Edits to a nanobody against a bacterial TfoX N-terminal domain protein

The starting design is a nanobody that lies across helices and an adjoining loop of a bacterial TfoX N-terminal domain-containing protein. Every structure here is a prediction, and each statement about binding is drawn from those predictions without any measurement.

Target: MARDAGLEAMVNDALRGQPGLITKAMFGGWVWMQHGNLLCGAKTDSLLVRLGKDNVAWALELPGVTAMMSGTRPMRGWVRASAEAYGGGATFDPLIAGALAFVATLPRK

Starting design: QVQLQESGGGLVQAGGSLRLSCAVSGISASGVIGYWYRQAPGKQRELVAIITQNGLTAYADSAKGRFTISRDNTKNTVYLQMDNLKPEDTAVYYCNALRNGRNYWGQGTQVTVSS

Backbone model:
Amino acid sequence: MARDAGLEAMVNDALRGQPGLITKAMFGGWVWMQHGNLLCGAKTDSLLVRLGKDNVAWALELPGVTAMMSGTRPMRGWVRASAEAYGGGATFDPLIAGALAFVATLPRK
Amino acid sequence: QVQLQESGGGLVQAGGSLRLSCAVSGISASGVIGYWYRQAPGKQRELVAIITQNGLTAYADSAKGRFTISRDNTKNTVYLQMDNLKPEDTAVYYCNALRNGRNYWGQGTQVTVSS
Repeated sequence: MARDAGLEAMVNDALRGQPGLITKAMFGGWVWMQHGNLLCGAKTDSLLVRLGKDNVAWALELPGVTAMMSGTRPMRGWVRASAEAYGGGATFDPLIAGALAFVATLPRK
Repeated sequence: QVQLQESGGGLVQAGGSLRLSCAVSGISASGVIGYWYRQAPGKQRELVAIITQNGLTAYADSAKGRFTISRDNTKNTVYLQMDNLKPEDTAVYYCNALRNGRNYWGQGTQVTVSS
């Protein structure tokens, strides 16, 4: 388990007041789901963000943001932000907003 | 001290329009991610619209094509233009802002759409 308590606290603060949140262990770390859909995750030095396949390009231009990988294969619609990236509000804030916007388009489960 | 203050709610007939305003103080609106949420009686609060720092927008399916989120940095204000309103849009609308990982909420403004 590669939990990151500091990053988890940042994400919890950013999601305060959001409806339908649950959390659980996943991806070797901790994940947030909204209305049954994966929203984002946190593990050591890694913020994992679900933006949707049509909305990753802007994020991938940001320093410290890369495609989220499952082995050697990219997970479509997901990005990984390093501590260098998520430590700054100019990157962290829009990543969280992008995840919320994408999950809002999905059917509730 | 950061404050968000909604205004522009009220009673409107179906098919009508309202423009909600969220005045932001204590921080610059140009540096915030702006959100509008709504909560109908007996229901969970739901996201309506998002505007990012760079001006990108996203909408819930229920709002697409009828609502427009915008920001005026000179007035430090986030707006929600609501057109072609329907009775199911009746709710308390909340403005919410994210800045530097901190989350700020307004008090809400009531929107009531009569048939």

Residues are numbered sequentially along each chain, not by an antibody scheme. The binder's Ile33 and Tyr35 (CDR1) and Ile50 and Ala58 (CDR2) cover the target helix running from Asp93 to Ala101. In CDR3, Leu98 rests against target Ala14, Asp93 and Ile96, the backbone of Asn100 and Gly101 hydrogen-bonds to Asp93, and Asn103 bonds to the backbone of Ala14 and Arg16. Framework Tyr37 and Trp105 meet the target loop from Arg16 to Gln18. This design is the current lead, and all edits are to the binder.

Candidate 1 changes isoleucine 33 to leucine, glutamine 53 to isoleucine, leucine 98 to asparagine and glycine 101 to valine, and the modelled interaction gets weaker. No reliable pose emerges. Putting a polar amide where Leu98 met target Ala14 and Ile96 is a plausible cost, though the four edits cannot be separated.

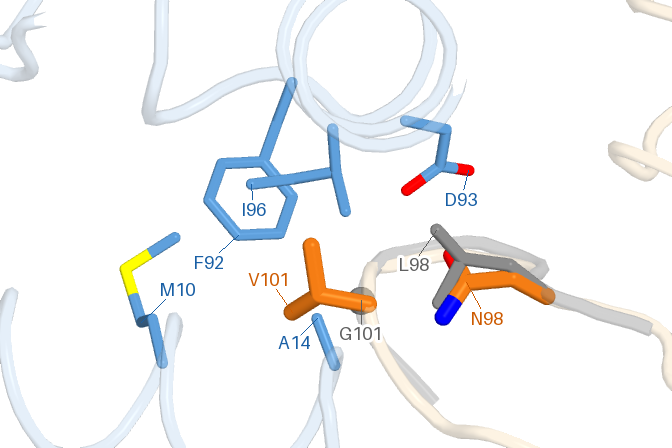
Glycine 101 to valine and leucine 98 to asparagine, overlaid on the earlier pose near Ala14, Asp93 and Ile96, with old side chains gray, new ones orange and target residues blue. These views use one predicted model apiece and draw its polar contacts as dashes; a bond that most other predictions lack is treated as absent in the text.

Candidate 2, leucine 98 to isoleucine alone, is less likely to bind, by the model. Its placement is uncertain. Isoleucine is just as hydrophobic but branches closer to the backbone, which suggests that the space between target Ala14 and Ile96 selects for shape.

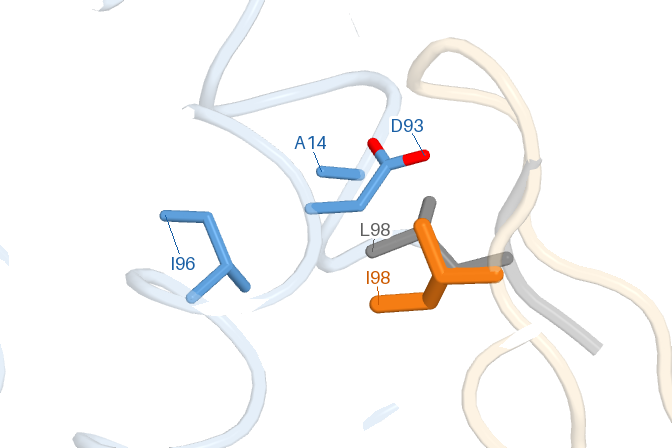
Leucine 98 to isoleucine, beside target Ala14, Asp93 and Ile96.

With leucine 98 to lysine, candidate 3 also weakens the modelled interaction. Lysine could in principle pair with target Asp93, but no dependable pose forms. A long, charged chain probably fills this largely nonpolar site poorly.

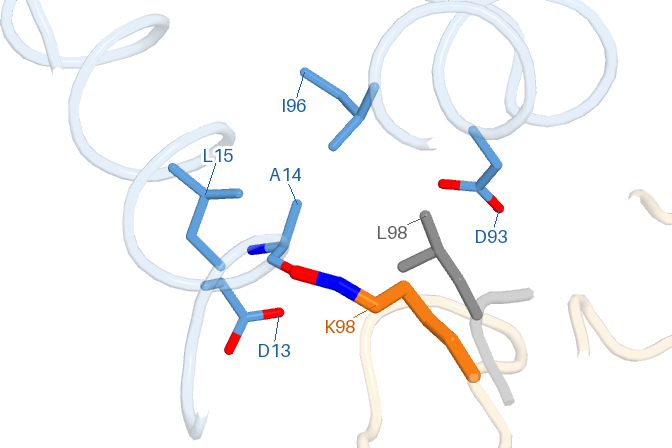
Leucine 98 to lysine, with target Asp13, Ala14, Asp93 and Ile96.

Candidate 4 combines alanine 58 to valine, arginine 99 to glycine and asparagine 103 to glutamine, and predicted binding becomes less likely. The complex is left unresolved. The longer glutamine may misplace the amide that bonded to the target backbone, and glycine may loosen CDR3.

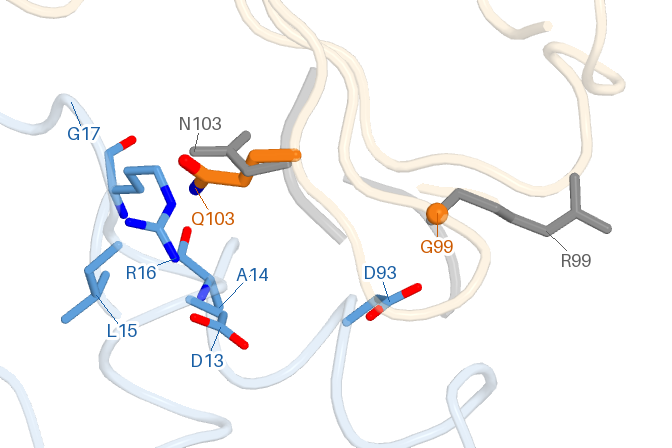
Asparagine 103 to glutamine and arginine 99 to glycine, overlaid on the earlier pose near target Ala14, Arg16 and Asp93.

In candidate 5, tyrosine 35 to threonine, leucine 98 to glutamate and asparagine 103 to valine give a weaker modelled interaction. No pose is trustworthy. Glutamate would bring a negative charge near target Asp93, and valine has no side-chain group to take over the hydrogen bonds of Asn103, so either could contribute.

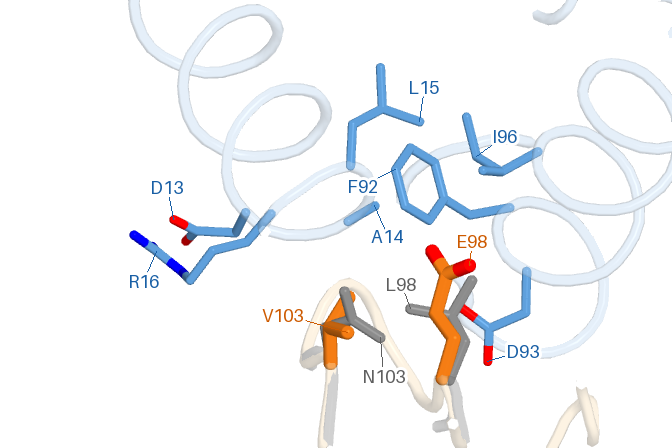
Leucine 98 to glutamate and asparagine 103 to valine, overlaid on the earlier pose near target Ala14, Arg16, Asp93 and Ile96.

Candidate 6 changes arginine 99 to tyrosine, and the modelled interaction is essentially unchanged. Both residues only graze target Asp93, so the positive charge appears dispensable. The edit is not kept.

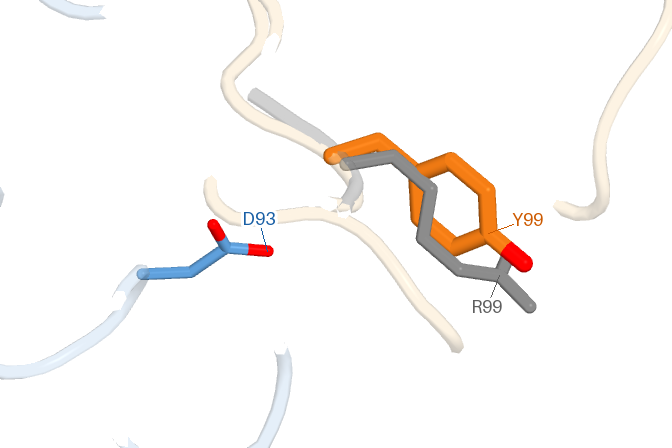
Arginine 99 to tyrosine, next to target Asp93.

Candidate 7 carries isoleucine 33 to lysine, tyrosine 35 to phenylalanine, glycine 101 to serine and asparagine 103 to aspartate, and is less likely to bind, by the model. It finds no settled position. Lysine puts a charge where Ile33 covered target Pro94 and Ala97, while aspartate cannot donate side-chain hydrogen bonds to backbone carbonyls. Neither effect is isolated.

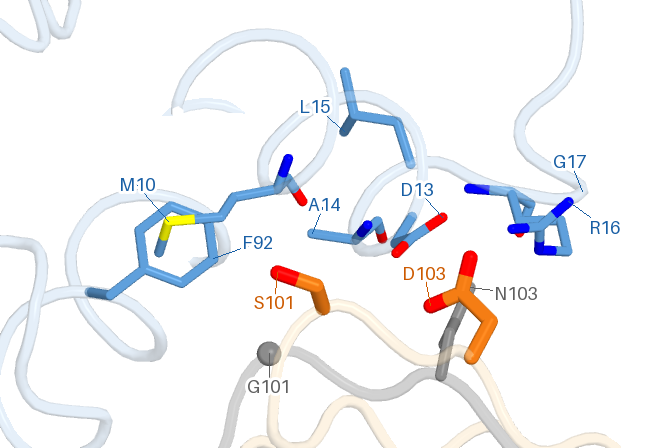
Glycine 101 to serine and asparagine 103 to aspartate, overlaid on the earlier pose near target Met10, Ala14 and Arg16.

For candidate 8, glutamine 53 to threonine, arginine 99 to valine, asparagine 100 to aspartate and glycine 101 to arginine leave the modelled interaction about level. Arg101 lies against target Met10 and Phe92 and bonds to the backbone of Gly87, and Asp100 bonds to that of Gly89. Position 53, in CDR2, loses its faint contacts. The added bonds bring no net gain, and the current lead stays.

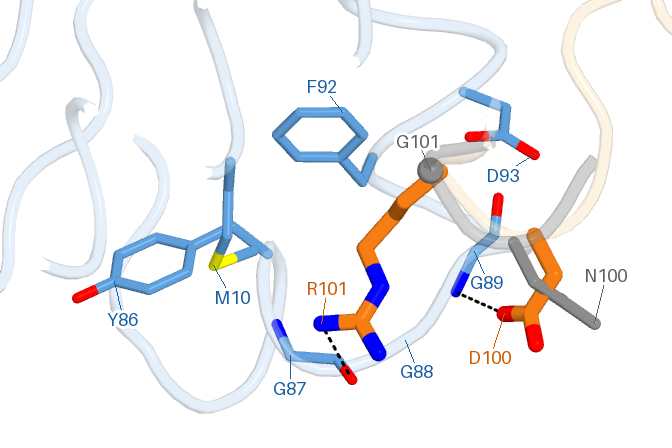
Glycine 101 to arginine and asparagine 100 to aspartate, with target Met10, Gly87, Gly89, Phe92 and Asp93.

Candidate 9 changes only asparagine 103 to arginine, which weakens the modelled interaction. The pose becomes unreliable. Arginine can donate hydrogen bonds, but is probably too long for a position so close to the backbone of target Ala14 and Arg16.

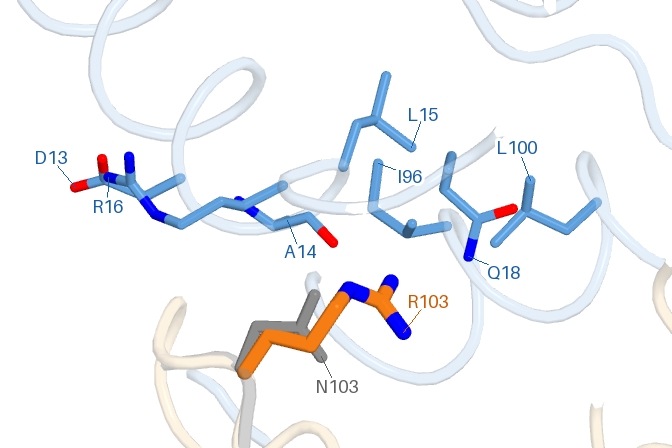
Asparagine 103 to arginine, overlaid on the earlier pose near target Ala14, Arg16 and Gln18.

Glutamine 53 to threonine, arginine 99 to valine and asparagine 100 to aspartate make candidate 10 less likely to bind, by the model. It has no convincing pose. Since it differs from candidate 8 only in lacking Arg101, that arginine appears to offset a cost among the other three edits.

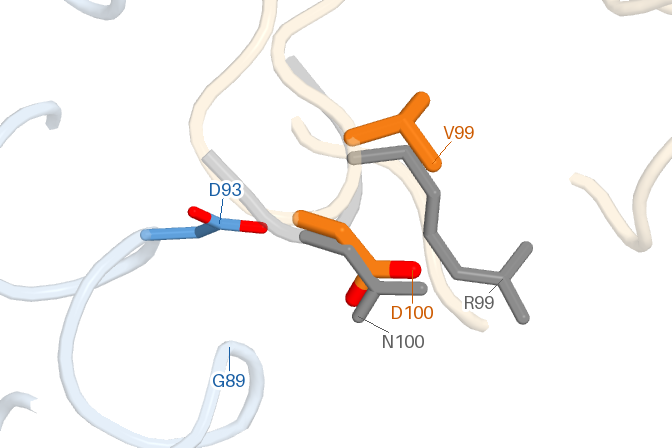
Asparagine 100 to aspartate and arginine 99 to valine, beside target Gly89 and Asp93.

Candidate 11 takes leucine 98 to tyrosine, asparagine 100 to threonine and glycine 101 to asparagine, and the modelled interaction again gets weaker. Docking is uncertain. A bulky ring may not fit between target Ala14 and Ile96, although both residues whose backbone held Asp93 also change.

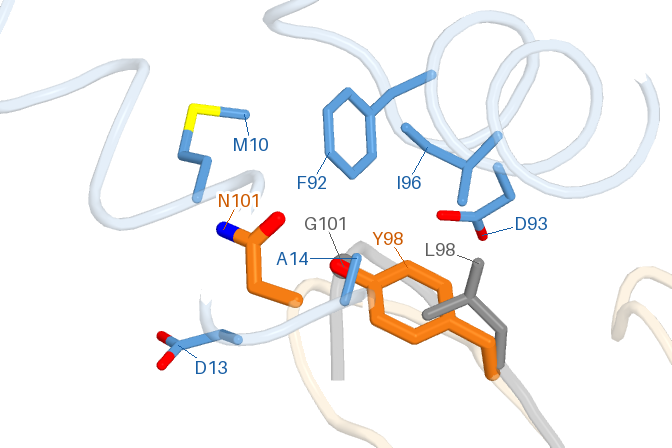
Leucine 98 to tyrosine and glycine 101 to asparagine, overlaid on the earlier pose near target Ala14, Asp93 and Ile96.

In candidate 12, alanine 58 to phenylalanine makes the modelled interaction much stronger. Alanine reached only target Ala101, whereas the ring extends along the helix to Ala104 and Thr105. The small target alanines likely leave room for a broad hydrophobic side chain. Binder Gly101 also gains a backbone hydrogen bond with target Ala14. This candidate becomes the current lead.

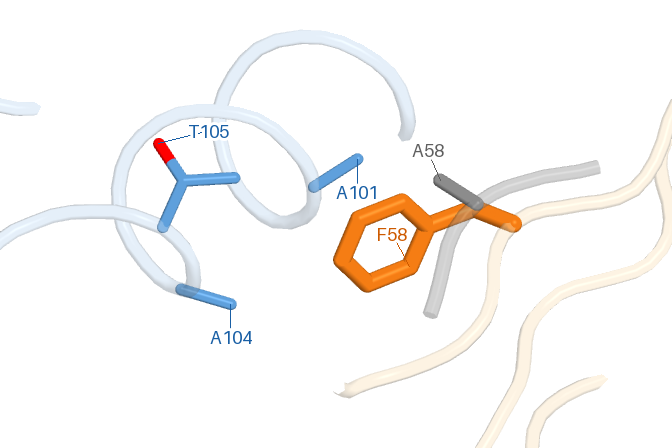
Alanine 58 to phenylalanine, with target Ala101, Ala104 and Thr105.

Candidate 13 adds asparagine 54 to aspartate, arginine 99 to valine, asparagine 100 to aspartate and glycine 101 to arginine, and is more likely to bind, by the model. Arg101 keeps the backbone bond to target Asp93, though not the one to Ala14, and reaches Met10, Gly87, Gly88 and Phe92. It also bonds to the backbone of Tyr86 and Gly87, whose carbonyls suit a guanidinium group. Contacts at the other edited positions are unchanged, so Arg101 is the likeliest contributor, though it is not tested alone. All four edits carry forward.

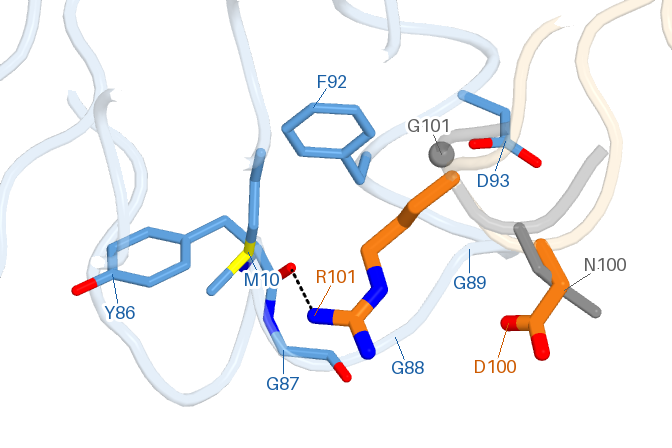
Glycine 101 to arginine and asparagine 100 to aspartate, with target Met10, Tyr86, Gly87, Phe92 and Asp93.

With asparagine 103 to glutamate, candidate 14 has a far weaker modelled interaction. In the current lead, Asn103 bonds to the backbone of target Asp13, Ala14 and Arg16, while the variant cannot be placed reliably. A longer, negative side chain is probably ill suited to these carbonyls and to nearby Asp13.

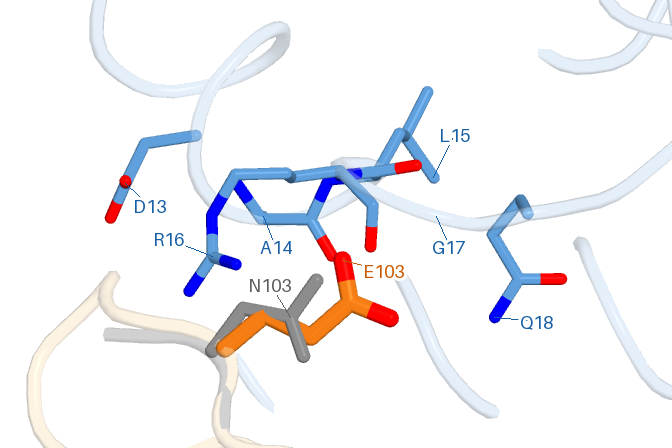
Asparagine 103 to glutamate, overlaid on the earlier pose near target Asp13, Ala14 and Arg16.

Candidate 15 changes valine 32 to isoleucine, tyrosine 35 to glycine and asparagine 103 to threonine, and the modelled interaction gets stronger. Ile32 has no lasting target contact, and Gly35 gives up the tyrosine's contacts with target Ala97 and Leu100. Thr103 bonds to the backbone of Ala14, and its own backbone bonds to Asp13 and Arg16. Binder Arg102 gains a salt bridge to Asp13, while Arg101 makes a backbone bond with Ala14 and no longer presses against Met10 or Gly87. Smaller side chains may let CDR3 settle differently, but no single edit can be credited. This is now the current lead.

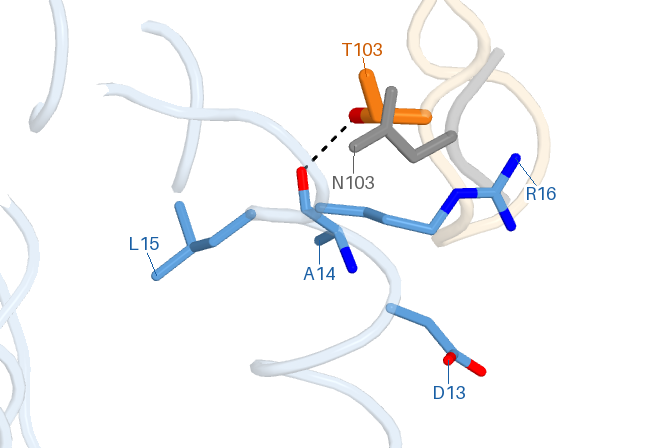
Asparagine 103 to threonine, with target Asp13, Ala14 and Arg16.

Candidate 16, with isoleucine 32 to threonine, glycine 35 to tyrosine, phenylalanine 58 to alanine and threonine 103 to glycine, is much less likely to bind, by the model. Tyr35 regains target Ala97 and Leu100, but Ala58 scarcely reaches Ala101, and Gly103 keeps only the backbone bond with Asp13. Given candidate 12, losing the phenylalanine probably accounts for part of the drop.

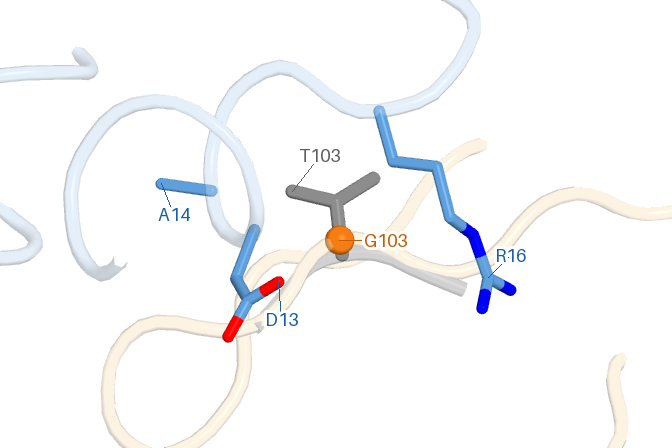
Threonine 103 to glycine, with target Asp13, Ala14 and Arg16.

In candidate 17, glycine 35 to tyrosine, glutamine 53 to threonine, phenylalanine 58 to leucine and threonine 103 to asparagine greatly weaken the modelled interaction. Leu58 only brushes target Ala101, Thr53 makes no steady contact, and the backbone bonds from position 103 to Asp13 and from Arg101 to Ala14 disappear. Tyr35 and Asn103 both served in earlier leads, so suspicion falls more on the other edits, particularly leucine in place of the ring.

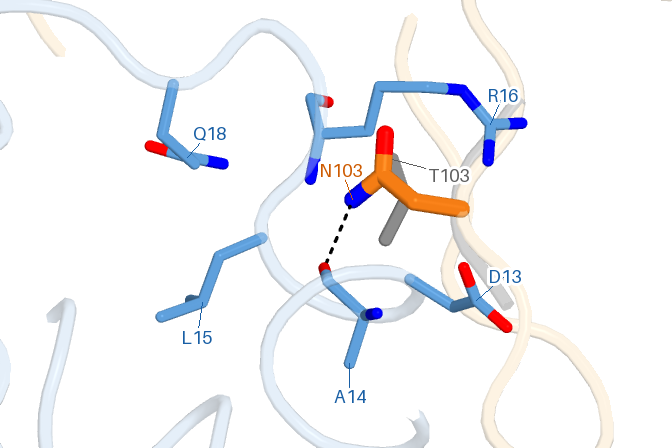
Threonine 103 to asparagine, with target Asp13, Ala14 and Arg16.

Candidate 18 combines glycine 31 to arginine, arginine 101 to leucine, threonine 103 to leucine and tyrosine 104 to isoleucine, and predicted binding becomes far less likely. No firm pose remains. Gly31 and Tyr104 had little or no target contact, whereas the leucines remove side chains that bonded to the backbone of target Tyr86, Gly87 and Ala14, which is a plausible cause.

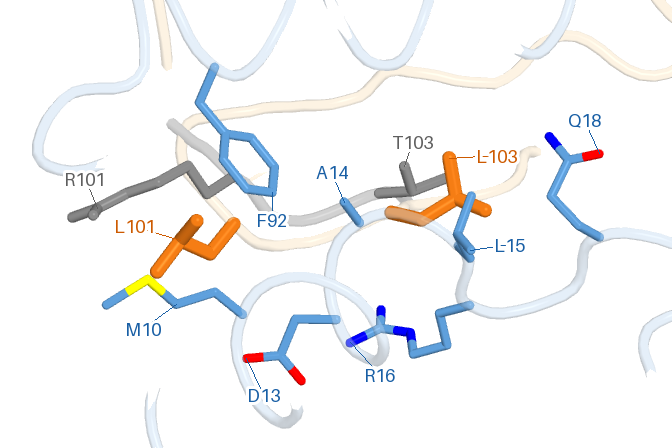
Arginine 101 to leucine and threonine 103 to leucine, overlaid on the earlier pose near target Met10, Ala14, Arg16 and Phe92.

Candidate 19, arginine 102 to valine, leaves the modelled interaction much as it was. The salt bridge to target Asp13 is lost, but so is a close approach to the like-charged Arg16, and the two may cancel. The edit is not kept.

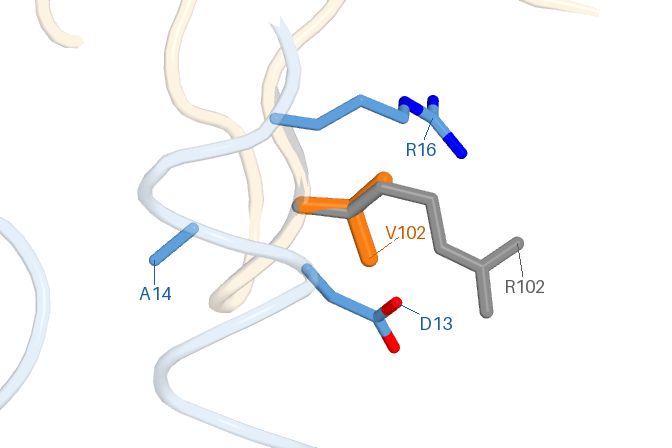
Arginine 102 to valine, beside target Asp13, Ala14 and Arg16.

The best design overall is candidate 15, which has a confidently predicted interface and is far more likely to bind than the start, by the model. It carries Ile32, Gly35, Asp54, Phe58, Val99, Asp100, Arg101 and Thr103.

Final design: QVQLQESGGGLVQAGGSLRLSCAVSGISASGIIGGWYRQAPGKQRELVAIITQDGLTFYADSAKGRFTISRDNTKNTVYLQMDNLKPEDTAVYYCNALVDRRTYWGQGTQVTVSS

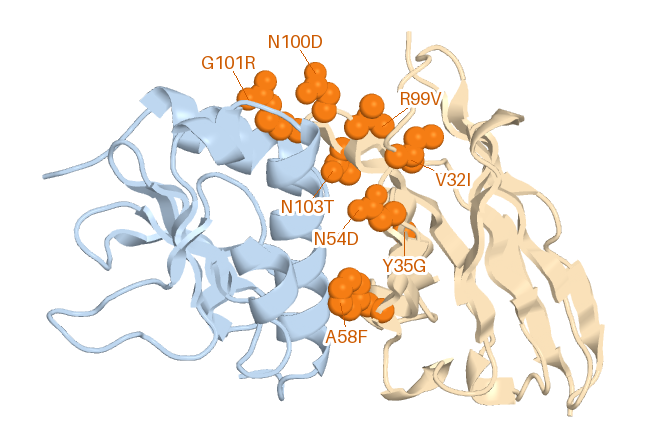
The final complex, with the target pale blue, the binder pale orange and side chains that differ from the start as orange spheres.

The predictions favor a binder that pairs hydrophobic cover of the target helix with hydrogen bonds to the target backbone. They favor phenylalanine at binder position 58 over target Ala101, leucine at 98 between Ala14 and Ile96, a long arginine at 101 reaching Tyr86 and Gly87, and a short hydrogen-bond donor, threonine or asparagine, at 103. Binder Ile33, Tyr37 and Trp105 keep their starting contacts in the final design, but their importance is not tested singly. Positions 99 and 102 tolerate the uncharged replacements tried, and the tyrosine at 35 is dispensable in the final setting. The predictions argue against replacing Leu98, even with isoleucine, against shrinking Phe58, and against long, charged side chains at 103.